# Nanobody edits against a Pseudomonadota aryl-sulfate sulfotransferase

The starting design was a nanobody (VHH) modelled against an aryl-sulfate sulfotransferase from Pseudomonadota, possibly a single domain of it. Numbering is sequential along each chain and follows no antibody scheme.

Target: MKKLSVLIANRHATSISLEDEFIDALKKISKALQKSVNDIVTEIDSKREKENLSSAVRVYILKEIEKHSYSKQ

Starting design: QVQLQESGGGLVQAGGSLTLSCAVSGLTFSNYAMGWFRQAPGKEREFVAAIDDSGGITYYTDSVKGRFTISRDNAKNTVFLQMNSLKPEDTAVYYCAADILFFDDEDYTGDNVDYWGQGTQVTVSS

Computed backbone of the complex, before any changes:
């Protein structure tokens, strides 16, 4: 479990905690999309409903991985 | 083909100042957090300072707070370390580091760093 510091919408510093597997996946997604992690998390924050931010990020990562795995079939 | 090239190291007297620069090529610099680590002879590499991709958040190891300032210029693909009030214990090889992730200051270890520079020697004489 590691903490990331993120700047939401260039205004609000906050932290998210992710397991190492999600840390590794987030790196790959950020590089593949050519988007900064701050931008990715800002978008996730704007769309989430009731879940805490770390949970929303984990769900986002899962969906990104599933989308690419299934789209190659 | 990602390259991180440090410059600005040298010999300086205690109490003096140096500015380190790190020029970065081969990546989208504005997406990466940047950091400085240092390694003194006989010691393990240690975290010095980090700055997020936007420049809005910075962290420093306790021993350099108030003396060192990390900054970045995304138009020039360059990160800087302004070192003031230098002490002999600041003597080390200083390494530039790039990471797509930006960690809280308690979690900086260098294990997840994406790219390392070659290092530049800083020597502080008494």
């Amino acid at each position: 479990m590691k903490k990331l510091s993120v700047l939401i919408a260039n205004r609000h510093a906050t932290s998210i905690s992710l397991e190492d597997e999600f840390i590794d996946a987030l790196k790959k997604i950020s590089k593949a999309l050519q988007k900064s992690v701050n931008d990715i998390v800002t978008e996730i924050d704007s769309k989430r409903e009731k879940e805490n931010l770390s949970s929303a990020v984990r769900v986002y990562i899962l969906k990104e991985i599933e989308k690419h795995s299934y789209s190659k079939q | 083909q990602v390259q991180l090239q440090e410059s600005g190291g040298g010999l300086v007297q205690a109490g003096g100042s140096l500015t380190l620069s790190c020029a970065v090529s081969g990546l989208t610099f504005s997406n990466y957090a940047m950091g400085w680590f240092r390694q003194a002879p006989g010691k393990e590499r240690e975290f010095v300072a980090a700055i997020d991709d936007s420049g809005g958040i910075t962290y420093y190891t306790d021993s350099v707070k108030g003396r060192f300032t990390i900054s970045r210029d995304n138009a020039k693909n360059t990160v800087f370390l302004q070192m003031n009030s230098l002490k002999p214990e600041d003597t080390a090889v200083y390494y530039c580091a790039a990471d797509i992730l930006f960690f809280d200051d308690e979690d900086y270890t260098g294990d997840n760093v994406d790219y390392w520079g070659q290092g530049t020697q800083v020597t502080v004489s008494s």

CDR3 lay along a target strand, with F102 and D104 pairing backbone to backbone with target S5 and K3. Binder L101 and F103 packed between that strand and the helix bearing I23, while D99 and D114 formed salt bridges with target K27, and D114 also with K31. CDR1 met the target's Q34–S36 loop, and CDR2 reached target S5, L7, A13, S36 and N38.

All structures and binding changes came from a prediction model's assessment of each interface, not from measurement. Each mutant was made from, and compared with, the best design so far, called the incumbent.

## N31->Y + I57->K + D99->N

This mutant was far less likely to bind, by the model, and had no reliable pose. In CDR3, N99 lacked the charge for the salt bridge to target K27. In CDR2, K57 put a charge where isoleucine had met nonpolar target L7 and A13, while in CDR1 a ring replaced the amide bonded to the target's loop. Any of these could have been responsible.

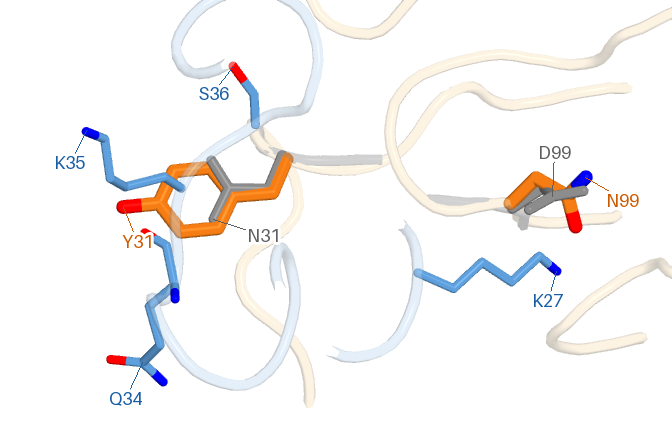
N31->Y and D99->N laid onto the earlier pose near target K27 and Q34–S36, with old side chains gray, new ones orange and target residues blue. Each close-up shows one of several predicted models, with close polar atoms joined by dashes; the text counts only contacts that most of the models share.

## N31->S + I100->M + F102->L

The modelled interaction got weaker. Binder S31 still touched target S36 but lost asparagine's hydrogen bonds to the loop backbone, perhaps for lack of reach. In CDR3, M100 lost contact with target K27, while L102 preserved the pairing with S5. The starting design remained the incumbent.

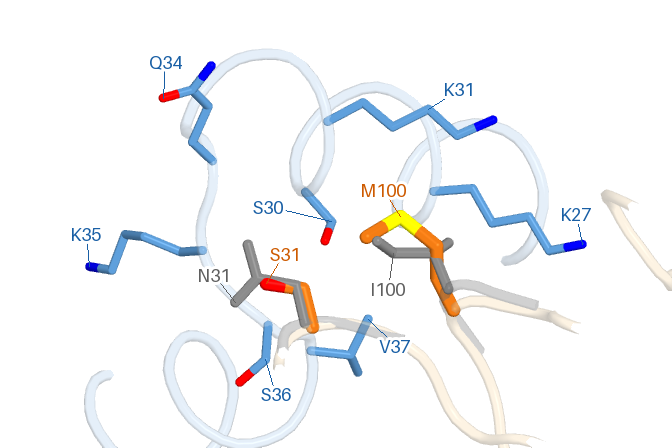
I100->M and N31->S beside target K27, S30, K31 and Q34–V37.

## I100->P + D104->E + D107->E

These CDR3 edits were predicted to improve binding and were carried forward. P100 kept target K27 and K31 but left S30. E104 retained the K3 pairing and the S15 hydrogen bond, though not the one to S5, and E107 added packing on target K2. Longer acids may suit this lysine-rich strand, and proline may steady the loop, but their effects were not separated.

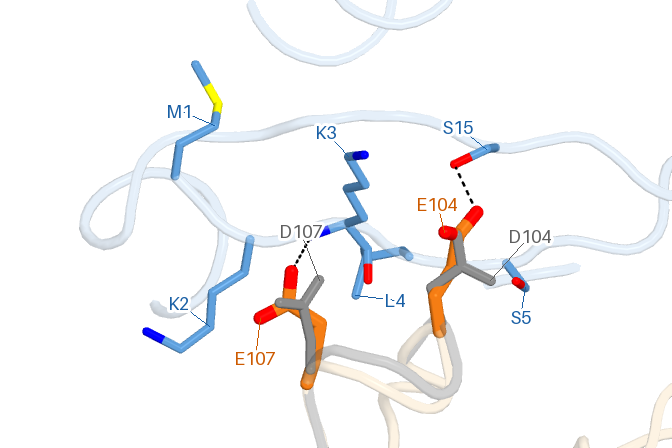
D104->E and D107->E beside target M1–S5 and S15.

## L101->P + F102->I + F103->I

Predicted binding fell sharply, and the model could not place the binder with confidence. These consecutive CDR3 positions had paired with target S5 and covered L4 and I23. Proline restricts the backbone, and isoleucine cannot reproduce a ring's broad face, so the segment may no longer have fitted.

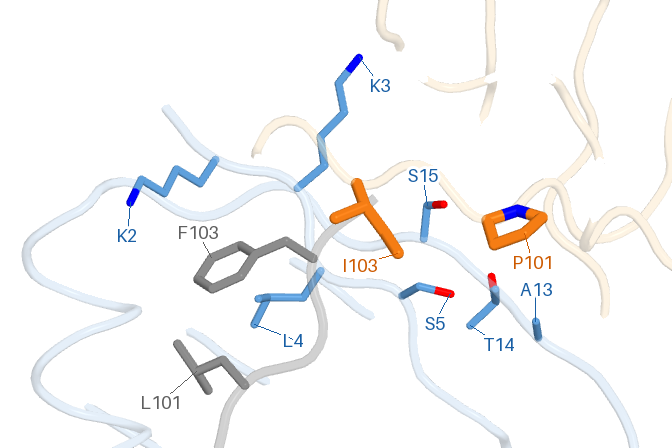
F103->I and L101->P with target K2–S5 and A13–S15.

## I57->Y + L101->I + F102->L

The mutant was predicted to bind worse. Binder Y57 lost target L7, and neighbouring Y59 let go of S5. I101 no longer reached target L26 or V37, while L102 kept its backbone bond to S5 without packing there. Thinner packing along the strand was a plausible cause, despite a hydrogen bond regained between E104 and target S5.

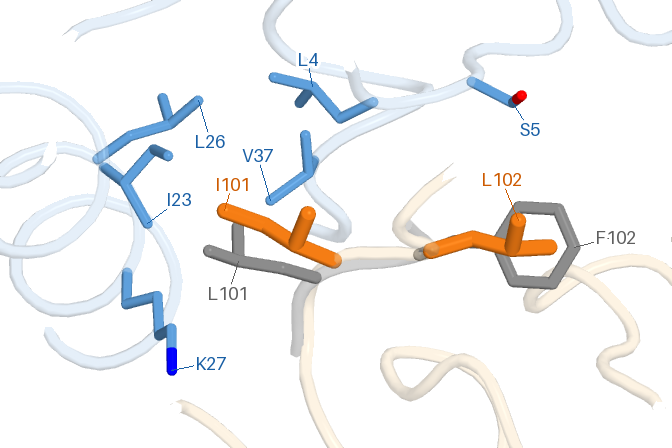
L101->I and F102->L near target L4, S5, I23, L26, K27 and V37.

## I57->W + L101->Y + E107->Y

The modelled interaction became much weaker. Binder Y101 lost target I23, L26 and K27 and bonded to the S5 backbone, while F102 lost its own pairing there. The ring may have been too large for the space between strand and helix. W57 also gave up target L7 and A13, and Y107 made no lasting contact.

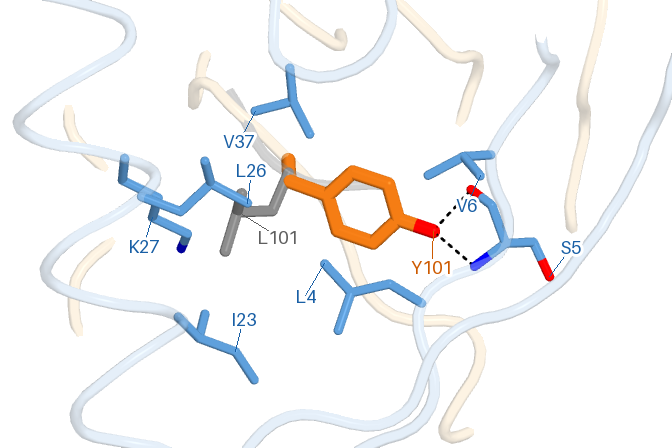
L101->Y near target L4–V6, I23, L26, K27 and V37.

## L101->V + D105->E

By the model, this pair was more likely to bind, and the mutant became the incumbent. V101 touched only target L4 and K27, giving up I23, L26 and V37, while binder D99 gained packing on K27. Position 105 in CDR3 had no steady contact before or after. The contacts did not readily explain the gain, though a smaller side chain might have let the loop settle better.

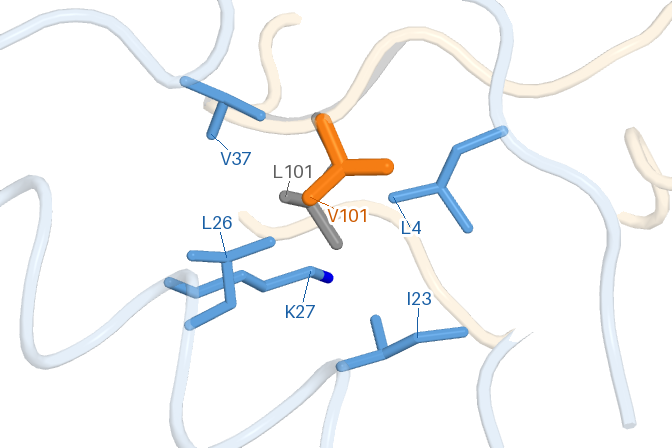
L101->V with target L4, I23, L26, K27 and V37.

## D53->V + Y59->N + P100->H

This mutant was predicted to bind much worse and adopted a different pose. In CDR2, V53 could not make aspartate's side-chain hydrogen bonds to target S36 and N38 and lay by S5 and L7 instead, while N59 lost S5. H100 left the target's helix lysines to pair with S5. The rearrangement obscured each edit's role.

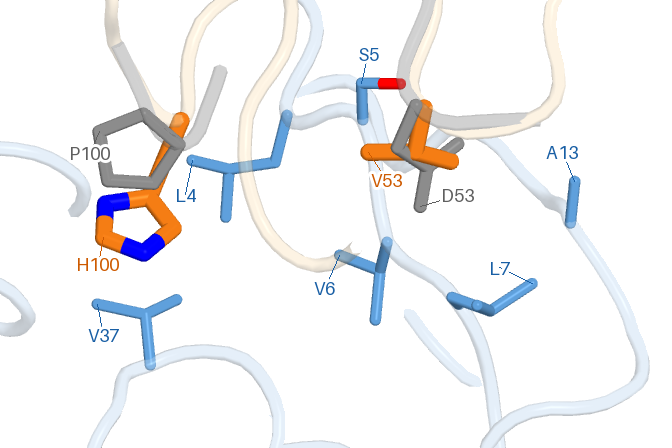
P100->H and D53->V near target L4–L7, A13 and V37, with the old binder laid onto the new pose.

## V101->L + E104->D

Restoring these starting residues made the modelled interaction much weaker. L101 regained target I23, L26 and V37, but D104 only grazed K3, losing glutamate's backbone pairing and its hydrogen bonds to S5 and S15. Aspartate had made those bonds in the starting design, so its fit probably depended on the rest of the loop.

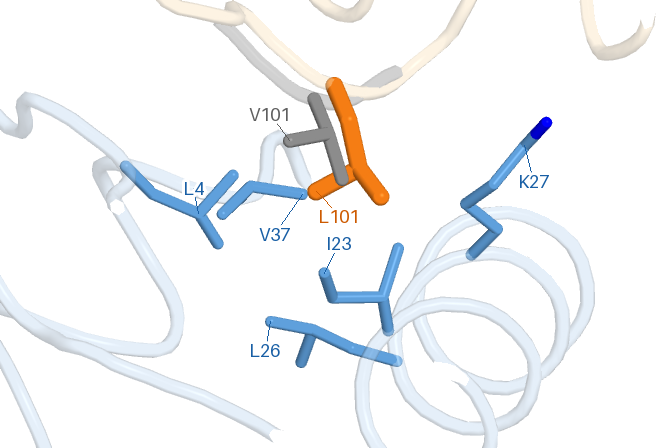
V101->L beside target L4, I23, L26, K27 and V37.

## N31->Q + P100->M + Y115->W

Binding became far less likely, by the model. Binder Q31 kept a bond to target Q34 but lost S36, and nearby T28 lost its bond to Q34. M100 added target S30, yet D99 and N112 each lost a contact with K27. W115, at the end of CDR3, made no lasting contact. The looser hold on K27 and the loop may have outweighed a new salt bridge from E106 to target K3.

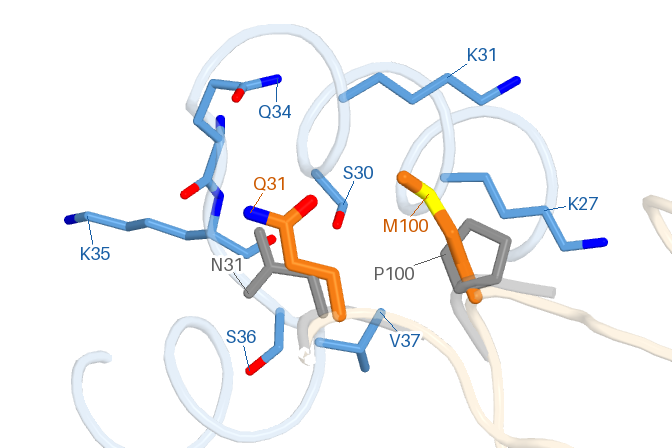
N31->Q and P100->M near target K27, S30, K31 and Q34–V37.

## Y32->H + F103->G

The mutant was predicted to bind far worse, with no dependable pose. Y32 in CDR1 had only brushed target K31, whereas F103 had covered K2, L4 and I23. Glycine removes that cover and loosens the backbone, making it the likelier cause, though it was not tested alone.

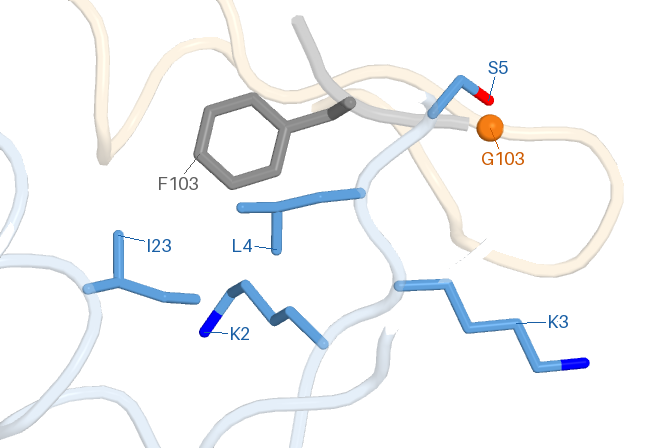
F103->G laid onto the earlier pose beside target K2–S5 and I23.

## T28->S + F102->H

Modelled binding dropped steeply, and no convincing pose emerged. T28 in CDR1 had hydrogen-bonded to target Q34, which serine could in principle also do. F102 had paired with and packed on target S5, and the more polar histidine ring may have suited that spot poorly.

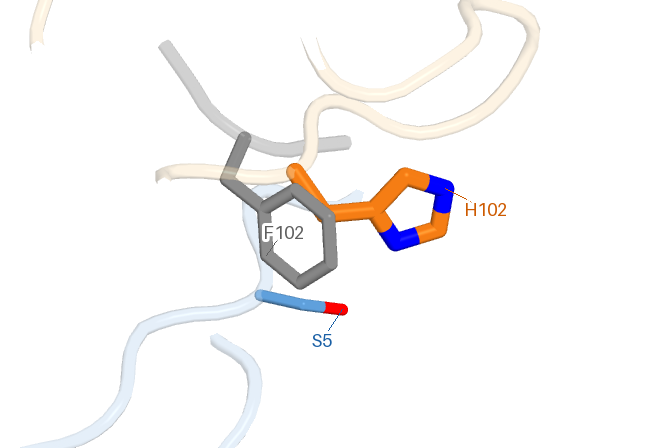
F102->H next to target S5.

## D99->L + F102->L

This pair left the nanobody much less likely to bind, by the model, and its placement uncertain. L99 could not form the salt bridge to target K27. Since L102 had kept the strand pairing in earlier mutants, the missing charge was the stronger suspect, although those mutants had also been predicted to bind worse.

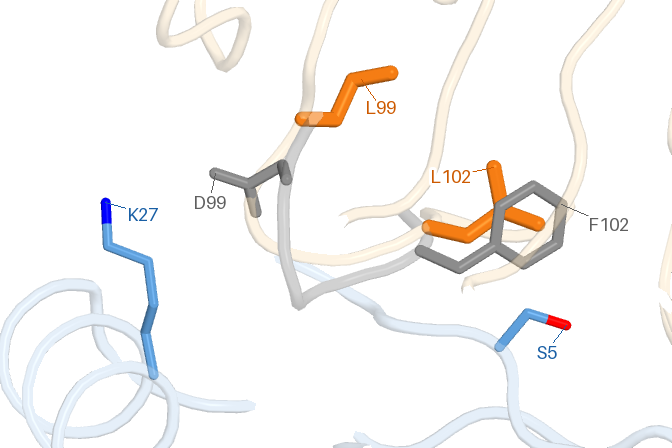
F102->L and D99->L with target S5 and K27.

## D53->L + S54->R + F103->Y

The modelled interaction got stronger, and these edits entered the incumbent. Y103 kept the ring's packing on target K2, L4 and I23. In CDR2, the longer R54 packed on target N10, which serine had only grazed, while L53 gave up the hydrogen bonds to S36 and N38.

Binder N31 also lost its bonds to the target loop, but E106 gained a salt bridge with target K3 and Y115 packed on K31. The new contacts may have outweighed the lost ones, with no edit individually credited.

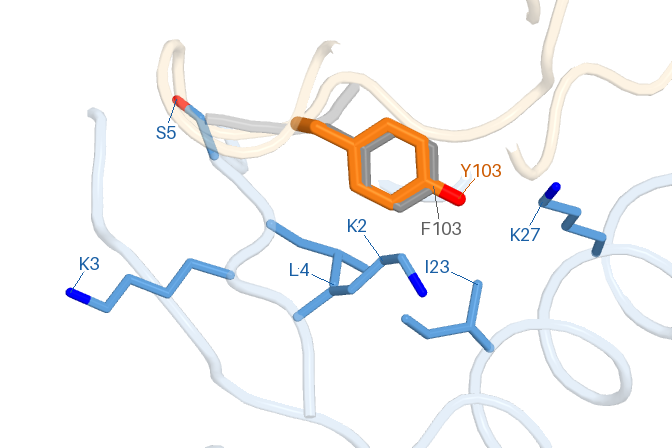
F103->Y against target K2–S5, I23 and K27.

## L53->D + D99->M + V101->I

The model predicted much worse binding. D53 recovered its bonds to target S36 and N38, and I101 reached I23, L26 and V37. However, M99 lost the salt bridge to target K27, N112 lost its backbone bond to that lysine, and Y103 came off L4 and I23. Those CDR3 contacts apparently mattered more than the ones gained.

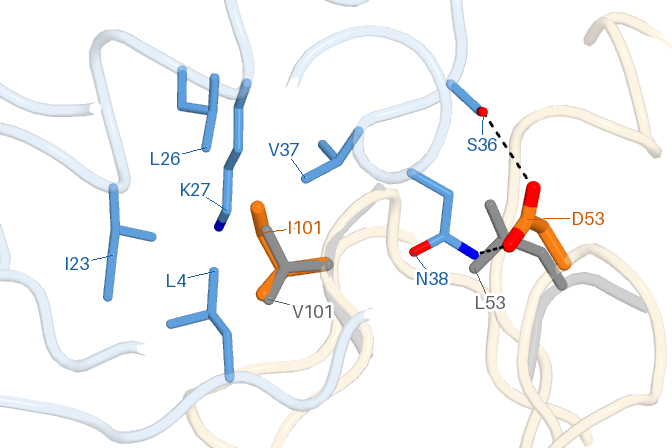
V101->I and L53->D near target L4, I23, L26, K27 and S36–N38.

## L53->I + E107->D

This mutant was less likely to bind, by the model. Like leucine, I53 only skimmed target S36 and N38. D107 kept its K2 contact and its bond to the K3 backbone but stopped packing on K3. Binder E106, Y103 and Y115 also lost target K3, L4 and K31, respectively, suggesting that the shorter acid may have shifted CDR3.

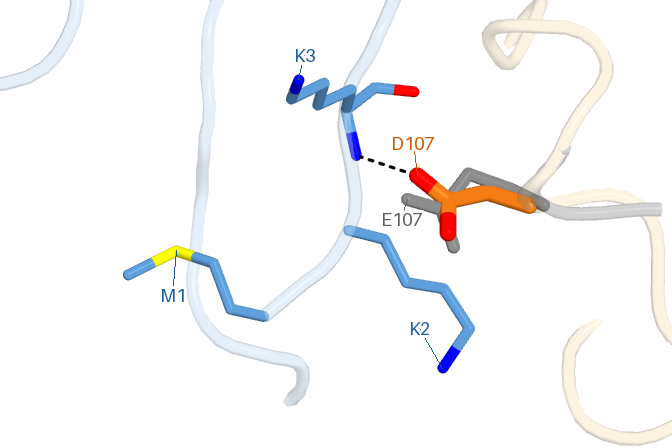
E107->D beside target M1, K2 and K3.

## R54->T + V101->K + Y115->E

Predicted binding was far worse, and the model found no pose it could trust. K101 brought a positive charge to a site bordered by target L4 and K27, probably a poor match for both. The shorter T54 and E115 also replaced side chains that had packed on target N10 and K31.

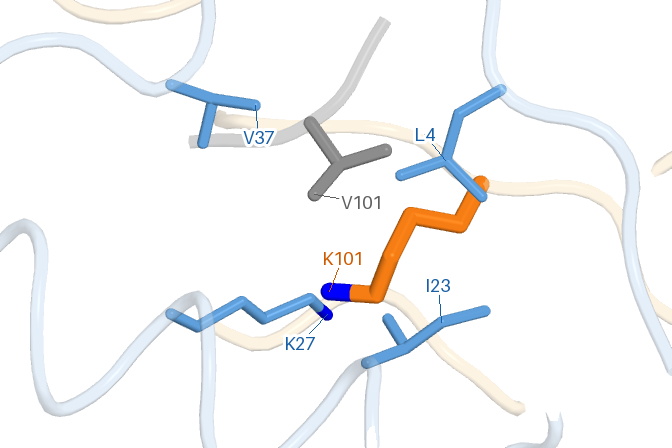
V101->K laid onto the earlier pose near target L4, I23, K27 and V37.

## Y103->Q + E106->A + Y115->A

The modelled interaction weakened greatly. Q103 made only glancing contact with the target strand and left I23, A106 lost the salt bridge to K3, and A115 lost K31. Binder V101 now reached target I23, but evidently this did not make up for the missing rings and charge.

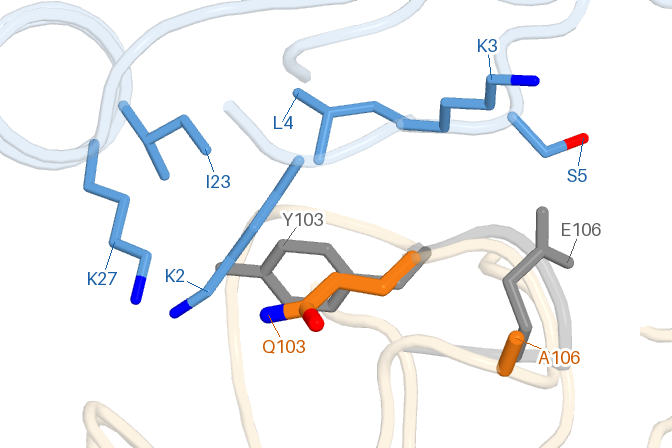
Y103->Q and E106->A near target K2–S5, I23 and K27.

## The final design

The best design overall carried D53->L + S54->R + I100->P + L101->V + F103->Y + D104->E + D105->E + D107->E. It had a confidently modelled interface and was predicted to bind far better than the starting design.

Final design: QVQLQESGGGLVQAGGSLTLSCAVSGLTFSNYAMGWFRQAPGKEREFVAAIDLRGGITYYTDSVKGRFTISRDNAKNTVFLQMNSLKPEDTAVYYCAADPVFYEEEEYTGDNVDYWGQGTQVTVSS

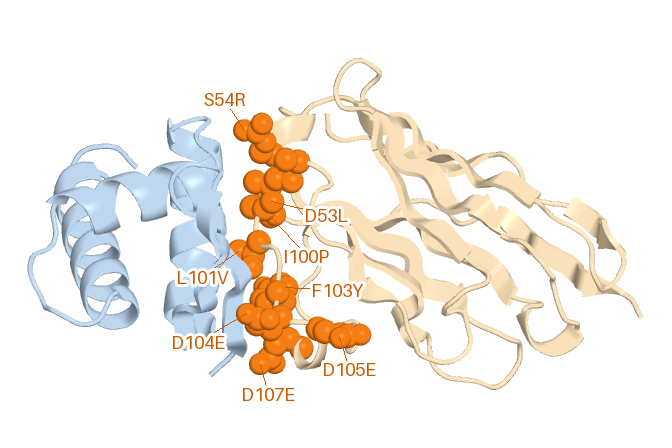
The whole final complex, with the target pale blue, the binder pale orange and side chains that differ from the start as orange spheres.

## What the target wants from a binder

The predictions favored an interface carried by CDR3, with binder 102 and 104 pairing backbone to backbone with target S5 and K3. They preferred phenylalanine at 102 and an aromatic ring at 103, covering target K2, L4 and I23. Compact P100 and V101 suited the helix side, and more extensive packing at 101 did not guarantee better predicted binding.

Around this core, the model favored acids facing the target's lysines: D99 at K27, D114 at K27 and K31, and glutamates at 104, 106 and 107 along K2 and K3. Binder R54 and Y115 added peripheral packing on target N10 and K31, while the hydrogen bonds from binder 31 and 53 proved dispensable in one combination.

The predictions argued against neutralizing 99, replacing F102, removing the ring at 103, shortening E104 or E107, or putting proline, tyrosine or lysine at 101. Every mutant combined several edits, so these preferences remain inferences from shared patterns.